# Editing a minibinder against the endonuclease VapC

The starting design is a helical minibinder of 69 residues, docked against a mostly helical surface of the tRNA(fMet)-specific endonuclease VapC.

Target sequence: MLKFMLDTNICIFTIKNKPASVRERFNLNQGKMCISSVTLMELIYGAEKSQMPERNLAVIEGFVSRIDVLDYDAAAATHTGQIRAELARQGRPVGPFDQMIAGHARSRGLIIVTNNTREFERVGGLRTEDWS

Starting design: MKKLERYMSKGPNRAAILFKVFGIIDNENPTEEDIAKFLAEVEEEFEDPEDFEEFKKLFLAYMNGEDDQ

This is the structural model for those sequences.
């Protein structure tokens, strides 16, 4: 049963084991974790732009094999649109990929795991945890 | 490190920034040229130049051991 959606930062902290607390929480929650395909896109971009693209792509492949990757679908898009409108009325913009990840997690009733809880706290109906 | 982490973790190119930062931190003996090249490459990934300047300040302080303070 999926419970947690990891944001892009948490994925990289897990991969690098820095801080160690993030990987520890990751290992304790095996079978309960996923990422949005939006996060996969961010990770692939980061690896392609890195000093060692082939090495980092292989590392991402290994990491992704241990979790679920959820396709960003119509339900995710619907929640993302609602979130964008709500944040615009508040005058509190959030980054576009964070908005998509938040909409995806909320559409599935998942907890967002992030080091950036202040960013996601602005989204109504969304729970967050910081494993760092 | 918490302040530095904030600037590494924001924006649409954060994964590229994080991979580059972890790459240079793993270098045991970076030259001034290594650091200059790293900073030039990371600058390309920041949308806001003020964020990059703050990142640069915090990163250089971190590399000089001030994070232990």
């Amino acid at each position: 049963m999926l419970k947690f959606m990891l944001d892009t930062n948490i994925c990289i902290f897990t991969i690098k084991n820095k801080p160690a607390s993030v990987r520890e929480r990751f290992n304790l929650n095996q079978g309960k974790m996923c990422i949005s395909s939006v996060t996969l896109m961010e990770l692939i971009y980061g690896a392609e732009k890195s000093q060692m693209p082939e090495r980092n792509l292989a590392v991402i492949e290994g990491f992704v094999s241990r979790i679920d990757v959820l396709d960003y679908d119509a339900a995710a898009a619907t929640h993302t649109g609602q979130i964008r409108a709500e944040l615009a009325r508040q005058g509190r913009p959030v980054g576009p990929f964070d908005q998509m990840i938040a909409g995806h997690a909320r559409s599935r009733g998942l907890i967002i795991v992030t080091n950036n809880t202040r960013e996601f706290e602005r989204v109504g109906g969304l729970r967050t945890e910081d494993w760092s | 490190m918490k302040k530095l982490e904030r600037y590494m973790s924001k924006g649409p190119n954060r994964a590229a920034i994080l991979f580059k930062v972890f790459g240079i931190i793993d270098n045991e003996n970076p030259t001034e040229e290594d650091i200059a090249k790293f900073l030039a490459e990371v600058e390309e990934e920041f949308e806001d130049p003020e964020d990059f300047e703050e990142f640069k300040k915090l990163f250089l302080a971190y590399m000089n051991g001030e994070d232990d303070q």

Helix 2 supplies most of the interface. Its R14 forms salt bridges with target E42 and D98, L18 and F22 lie against target I12 and F13, and F19 nestles among target residues including G46, A47 and I60. On the flanks, helix 1 reaches target N9 and F13, and helix 3 meets target Y45 and K49. All structures and outcomes here are computed, not measured, and may be mistaken.

## Design 1: Y7L and G11F

Neither Y7 in helix 1 nor G11 in the following loop makes lasting contact with VapC. Grafting Y7L and G11F onto the starting design loosens its predicted grip. No reliable pose emerges, so contacts cannot explain the loss, and both edits are dropped.

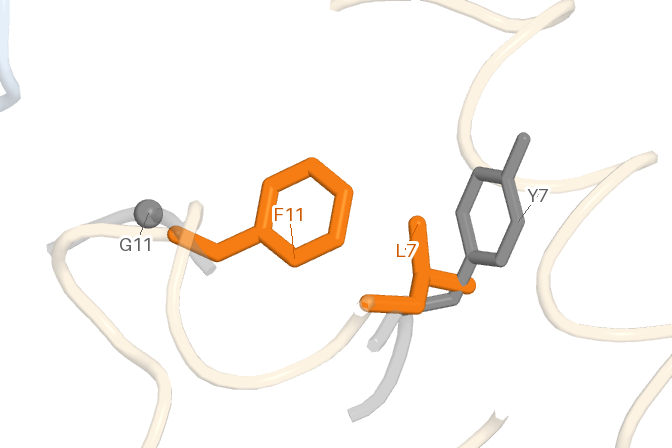
G11F and Y7L, with old side chains gray and new ones orange; target residues, blue in close-ups, are too distant to appear here. Only one of the repeated predictions is pictured each time, with dashes for its possible hydrogen bonds; the description keeps to bonds found in a majority of the models.

## Design 2: D26E and E41S

D26 in helix 2 pairs with target K18, while E41 in helix 3 grazes target Q51. With D26E and E41S, interaction is predicted to be favoured, making this the best design so far. E26 now pairs with target K16, S41 sits free, and binder K20 rests on target K49 with a backbone hydrogen bond to target Q51. Glutamate's longer reach may help, though either edit could be responsible.

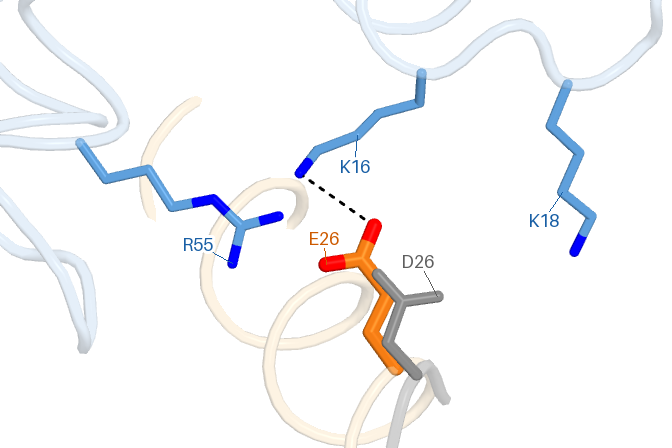
D26E with target K16, K18 and R55.

## Design 3: M8I and S9D

In helix 1, M8 has no regular partner, and S9 makes a backbone hydrogen bond to target N9. When you put in M8I and S9D, predicted affinity falls sharply, so neither stays. D9 still bonds to target N9, but binder K20 loses target Q51. The added charge or a β-branched residue in the helix may shift the binder's seating.

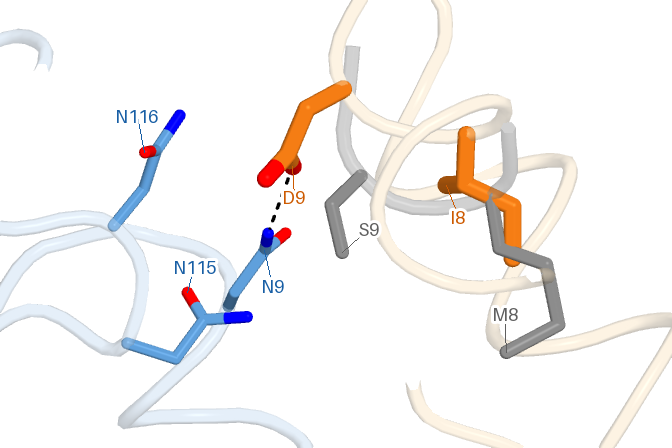
S9D and M8I with target N9, N115 and N116.

## Design 4: A16L and F19W

In helix 2, A16 lies against target Y45, and F19 fills the pocket around target G46, A47 and I60. The computed affinity of the A16L, F19W variant sinks far below that of the best design so far, and it is discarded. It has no dependable pose. Both side chains grow, so crowding is plausible.

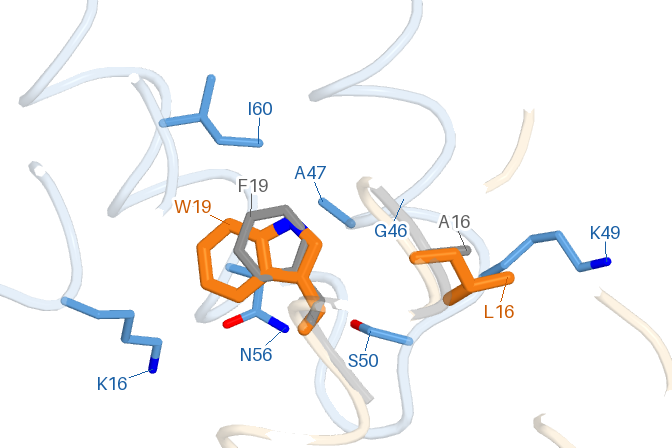
F19W and A16L with target K16, G46, A47, K49, S50, N56 and I60.

## Design 5: I24Y and E32D

I24 in helix 2 brushes target Q51, and E32 in helix 3 holds no target contact. With the best design so far as baseline, I24Y and E32D keep predicted affinity about level and are not adopted. Y24 likewise only brushes target Q51, suggesting room for a ring but little for it to grip.

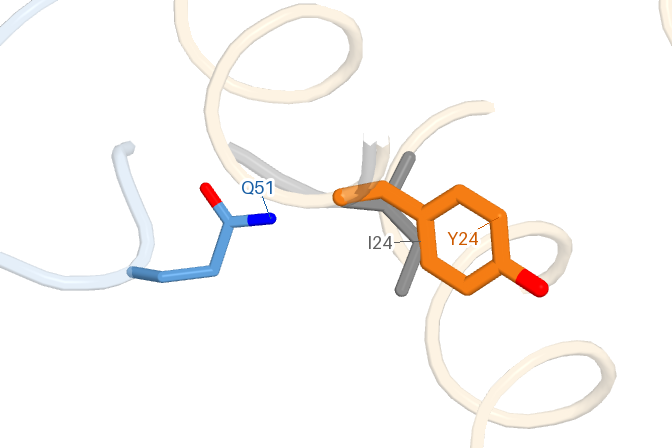
I24Y beside target Q51.

## Design 6: P12I and K20Q

Loop residue P12 leans on target F97. K20 in helix 2 lies along target Q51 and K49, despite the latter's like charge. Grafting on P12I and K20Q greatly loosens the modelled grip, and both are dropped. Q20 keeps the packing and backbone bond, but I12 only skims target E42 and F97, while binder S9 loses target N9 and binder F19 loses target S50. Removing proline may let the loop rearrange, though K20Q could contribute.

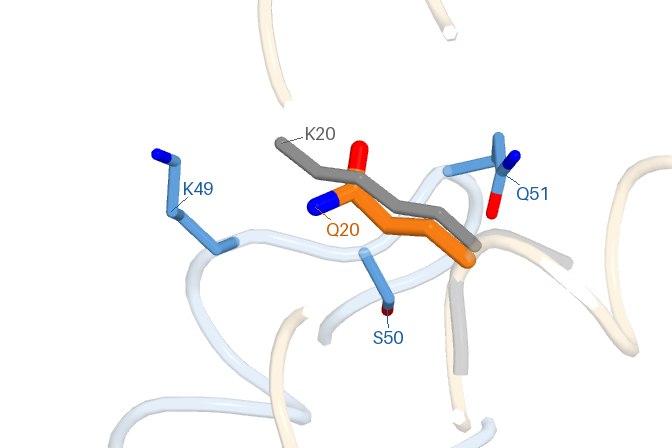
K20Q with target K49, S50 and Q51.

## Design 7: N13M, L18F, F19H and E26Q

Loop residue N13 touches target Y45. In helix 2, L18 meets target N9 and I12, F19 occupies its pocket, and E26 pairs with target K16. Under these four edits, interaction is predicted to be strongly disfavoured, so none is kept. The binder cannot be placed reliably. Burying a polar histidine at position 19 is one possible cost among several.

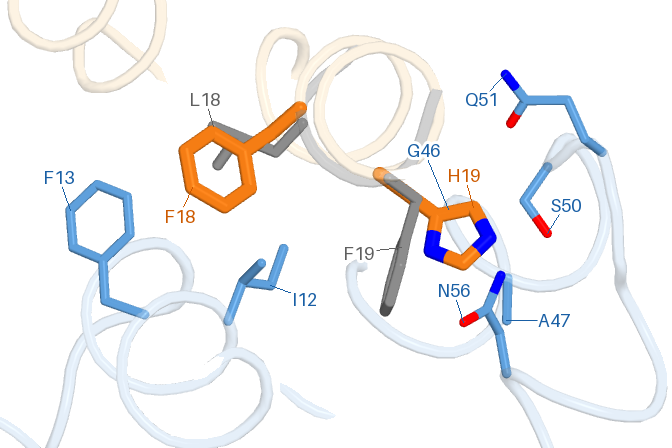
F19H and L18F laid onto the earlier design's pose, with target I12, F13, G46, A47, S50, Q51 and N56.

## Design 8: S9H and E44K

S9 has its backbone bond to target N9, and E44 in helix 3 forms a salt bridge with target K49. Put in S9H and E44K, and expected affinity falls; both are set aside. H9 hydrogen-bonds to target N9 and N115, but K44 finds no partner and binder E5 leaves target F13. Reversing a charge near the target's lysine may cost more than the new bonds repay.

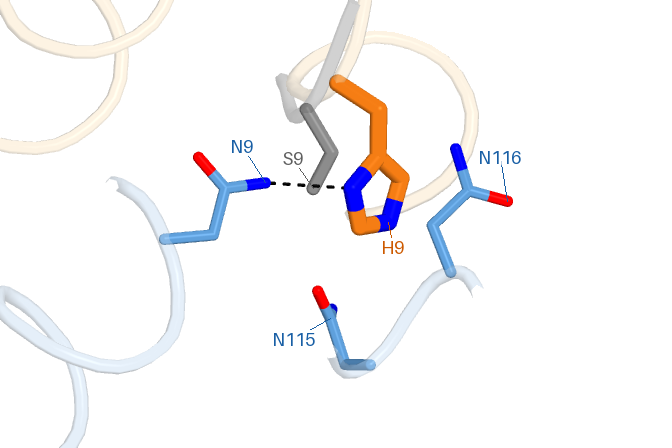
S9H with target N9, N115 and N116.

## Design 9: S9N and G11Q

S9 again starts bonded to target N9, with G11 unengaged. The modelled affinity of the S9N, G11Q variant sinks far below that of the best design so far, which stands. The new asparagine bonds to target N9, Q11 stays free, and binder P12 loses target F97. The turn out of helix 1 may prefer a small residue at position 9, but the contacts hardly explain so large a drop.

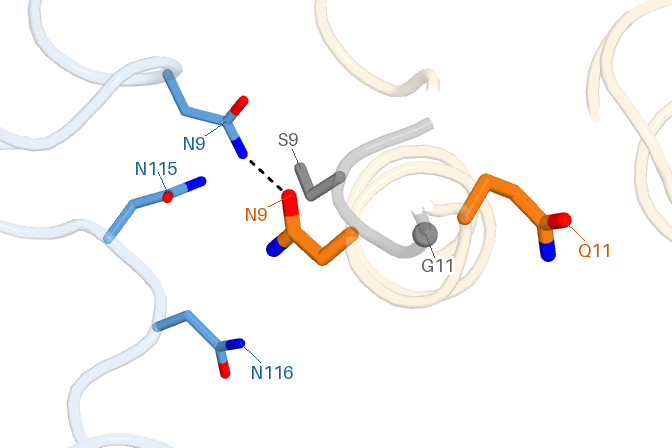
S9N and G11Q with target N9, N115 and N116.

## Design 10: G11Q, I24Y, I25L and E47D

Of loop residues G11 and E47 and helix 2 residues I24 and I25, only I24 even grazes VapC, at Q51. Against the best design so far, these four edits raise predicted affinity, and all carry forward. The new side chains add no contacts themselves. Elsewhere, binder E26 gains a salt bridge with target R55 and binder S9 engages target N9 more closely, suggesting an indirect effect. Both G11Q and the loss of target F97 recur here, which points to S9N as the likelier liability in design 9.

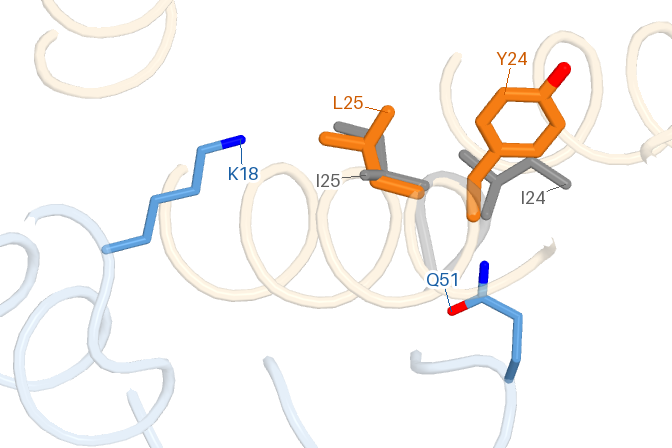
I24Y and I25L with target K18 and Q51.

## Design 11: L18F and F22L

L18 touches target N9, I12 and F13. One turn along, F22 covers target I12, F13, K16 and K18. Grafting on L18F and F22L improves the predicted grip, giving a new best design so far. F18 lies on target I12, I15 and K16, while L22 disengages. Binder E5, R14 and A15 gain target K16, T8 and L43, respectively. Moving the ring back a turn may seat the helix better. L18F also appeared in design 7, so its value seems to depend on the accompanying edits.

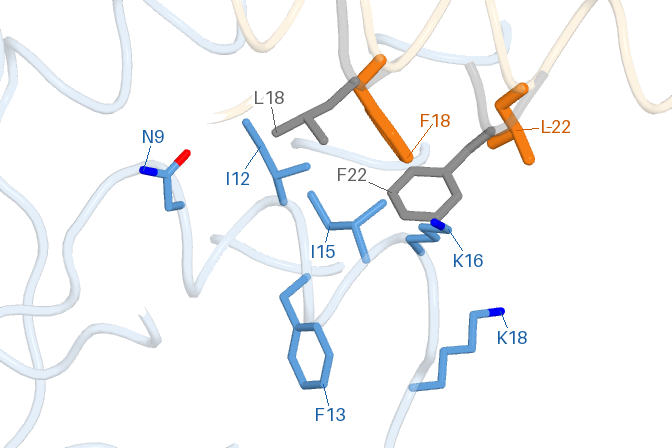
L18F and F22L with target N9, I12, F13, I15, K16 and K18.

## Design 12: R14Q and F19Q

R14 runs along target T8, N9 and I12 and pairs with target E42 and D98. F19 sits among target G46, A47, S50, N56 and I60. With R14Q and F19Q, modelled interaction is heavily disfavoured, and the pair is dropped. No trustworthy pose remains, plausibly because glutamine offers neither arginine's charge nor phenylalanine's nonpolar face.

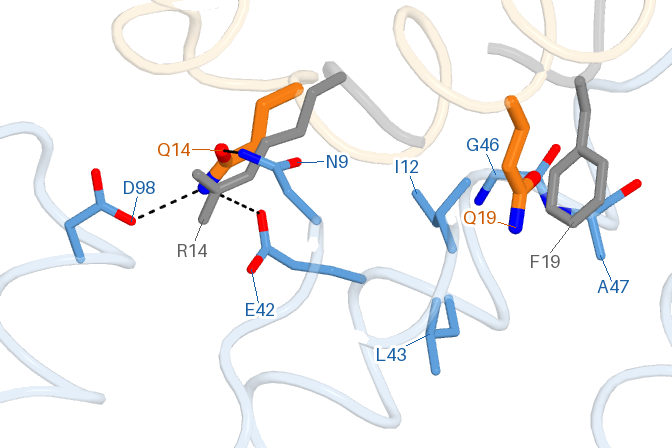
F19Q and R14Q with target N9, I12, E42, L43, G46, A47 and D98.

## Design 13: F18L, K20F, E26D and L60N

F18 covers target I12, I15 and K16, K20 rests on target K49, and E26 pairs with target R55. L60 in helix 4 is outside the interface. When you put in all four edits, predicted affinity falls steeply, and none is retained. F20 spreads over target K49, S50 and Q51, but L18 keeps only target I12, and D26 has no salt bridge. The shorter side chains probably fall short of their partners, and N60, still off the interface, might weaken the fold.

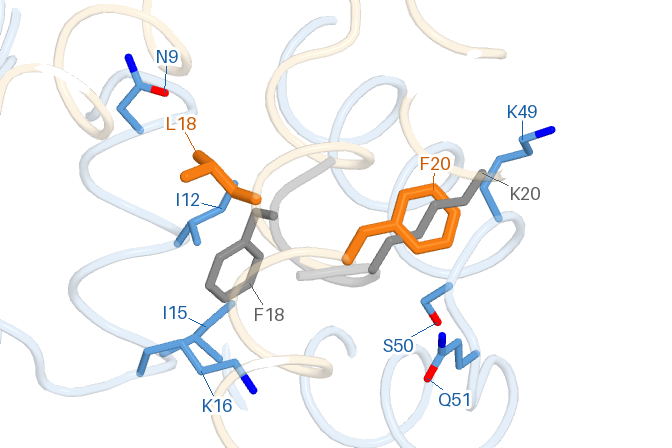
K20F and F18L with target N9, I12, I15, K16, K49, S50 and Q51.

## Design 14: A15Q and K20I

In helix 2, A15 tucks against target L43, and K20 against target K49. The expected affinity of the A15Q, K20I variant drops far below that of the best design so far, so it is left behind. There is no convincing pose to inspect, but glutamine may not fit where a methyl group sat, and isoleucine is a poorer helix former than lysine.

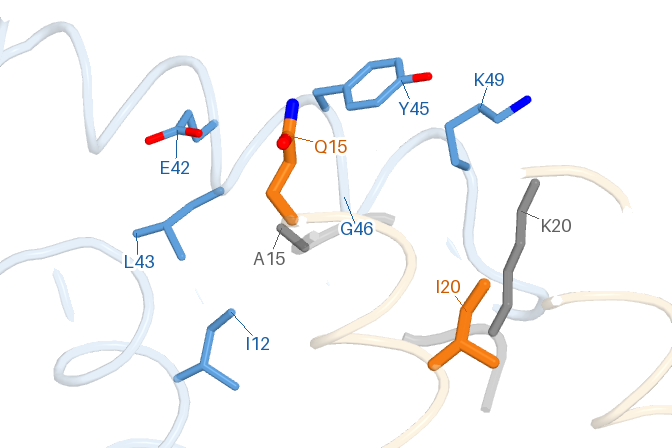
A15Q and K20I with target I12, E42, L43, Y45, G46 and K49.

## Design 15: R14H, A15I, A16N and E45V

R14 bridges to target E42 and D98, A15 meets target L43, and A16 meets target Y45. From helix 3, E45 bonds to target Y45 and K49. Relative to the best design so far, these four edits greatly lower computed affinity and are rejected. The pose is unresolved. Lost charge pairs and added bulk at both alanines could each contribute.

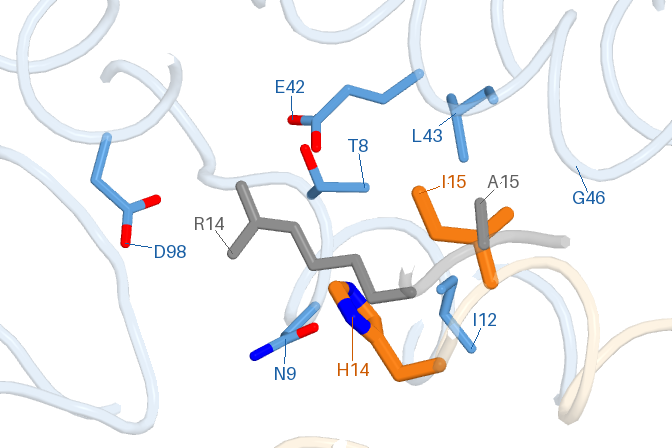
R14H and A15I with target T8, N9, I12, E42, L43, G46 and D98.

## Design 16: M1R, S9D, N13T and S41A

S9 bonds to target N9 and N13 touches target Y45, while terminal M1 and helix 3's S41 have no settled partners. Grafting on these four edits loosens the predicted grip a great deal, and none is kept. D9 and T13 retain their partners, but R1 approaches the like-charged target K18. Binder K20 and E44 both lose target K49, and binder F19 loses target S50. S9D also featured in design 3's large loss, making it a suspect.

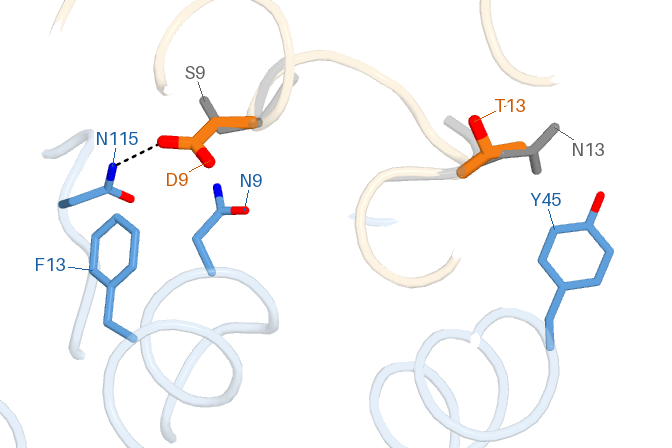
S9D and N13T with target N9, F13, Y45 and N115.

## The final design

The best overall is design 11, predicted to bind far better than the start. It carries G11Q, L18F, F22L, I24Y, I25L, D26E, E41S and E47D.

Final sequence: MKKLERYMSKQPNRAAIFFKVLGYLENENPTEEDIAKFLASVEEEFDDPEDFEEFKKLFLAYMNGEDDQ

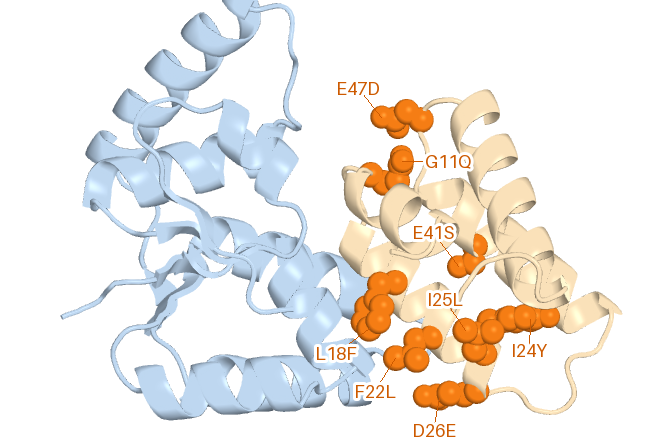
The final complex, with the target pale blue, the binder pale orange, and side chains that differ from the start as orange spheres.

## What VapC wants from a binder

Every design changes several residues, so preferences at single positions are inferences. The predictions favour an interface carried by helix 2: arginine at 14 for target E42 and D98, phenylalanine at 19 for the pocket around target G46, A47 and I60, and small alanines at 15 and 16 against target L43 and Y45. They also favour phenylalanine at 18, on target I12, I15 and K16, when accompanied by leucine at 22.

Around that core, they favour glutamate at 26 to reach target R55, and glutamates at 44 and 45 for target K49. Serine at 9, proline at 12, asparagine at 13 and lysine at 20 are worth keeping, since every design replacing them is predicted to bind less well. The changes to avoid, on the same evidence, are extra bulk at 15 or 16, a larger or more polar residue at 19, and loss of the charges that complement the target.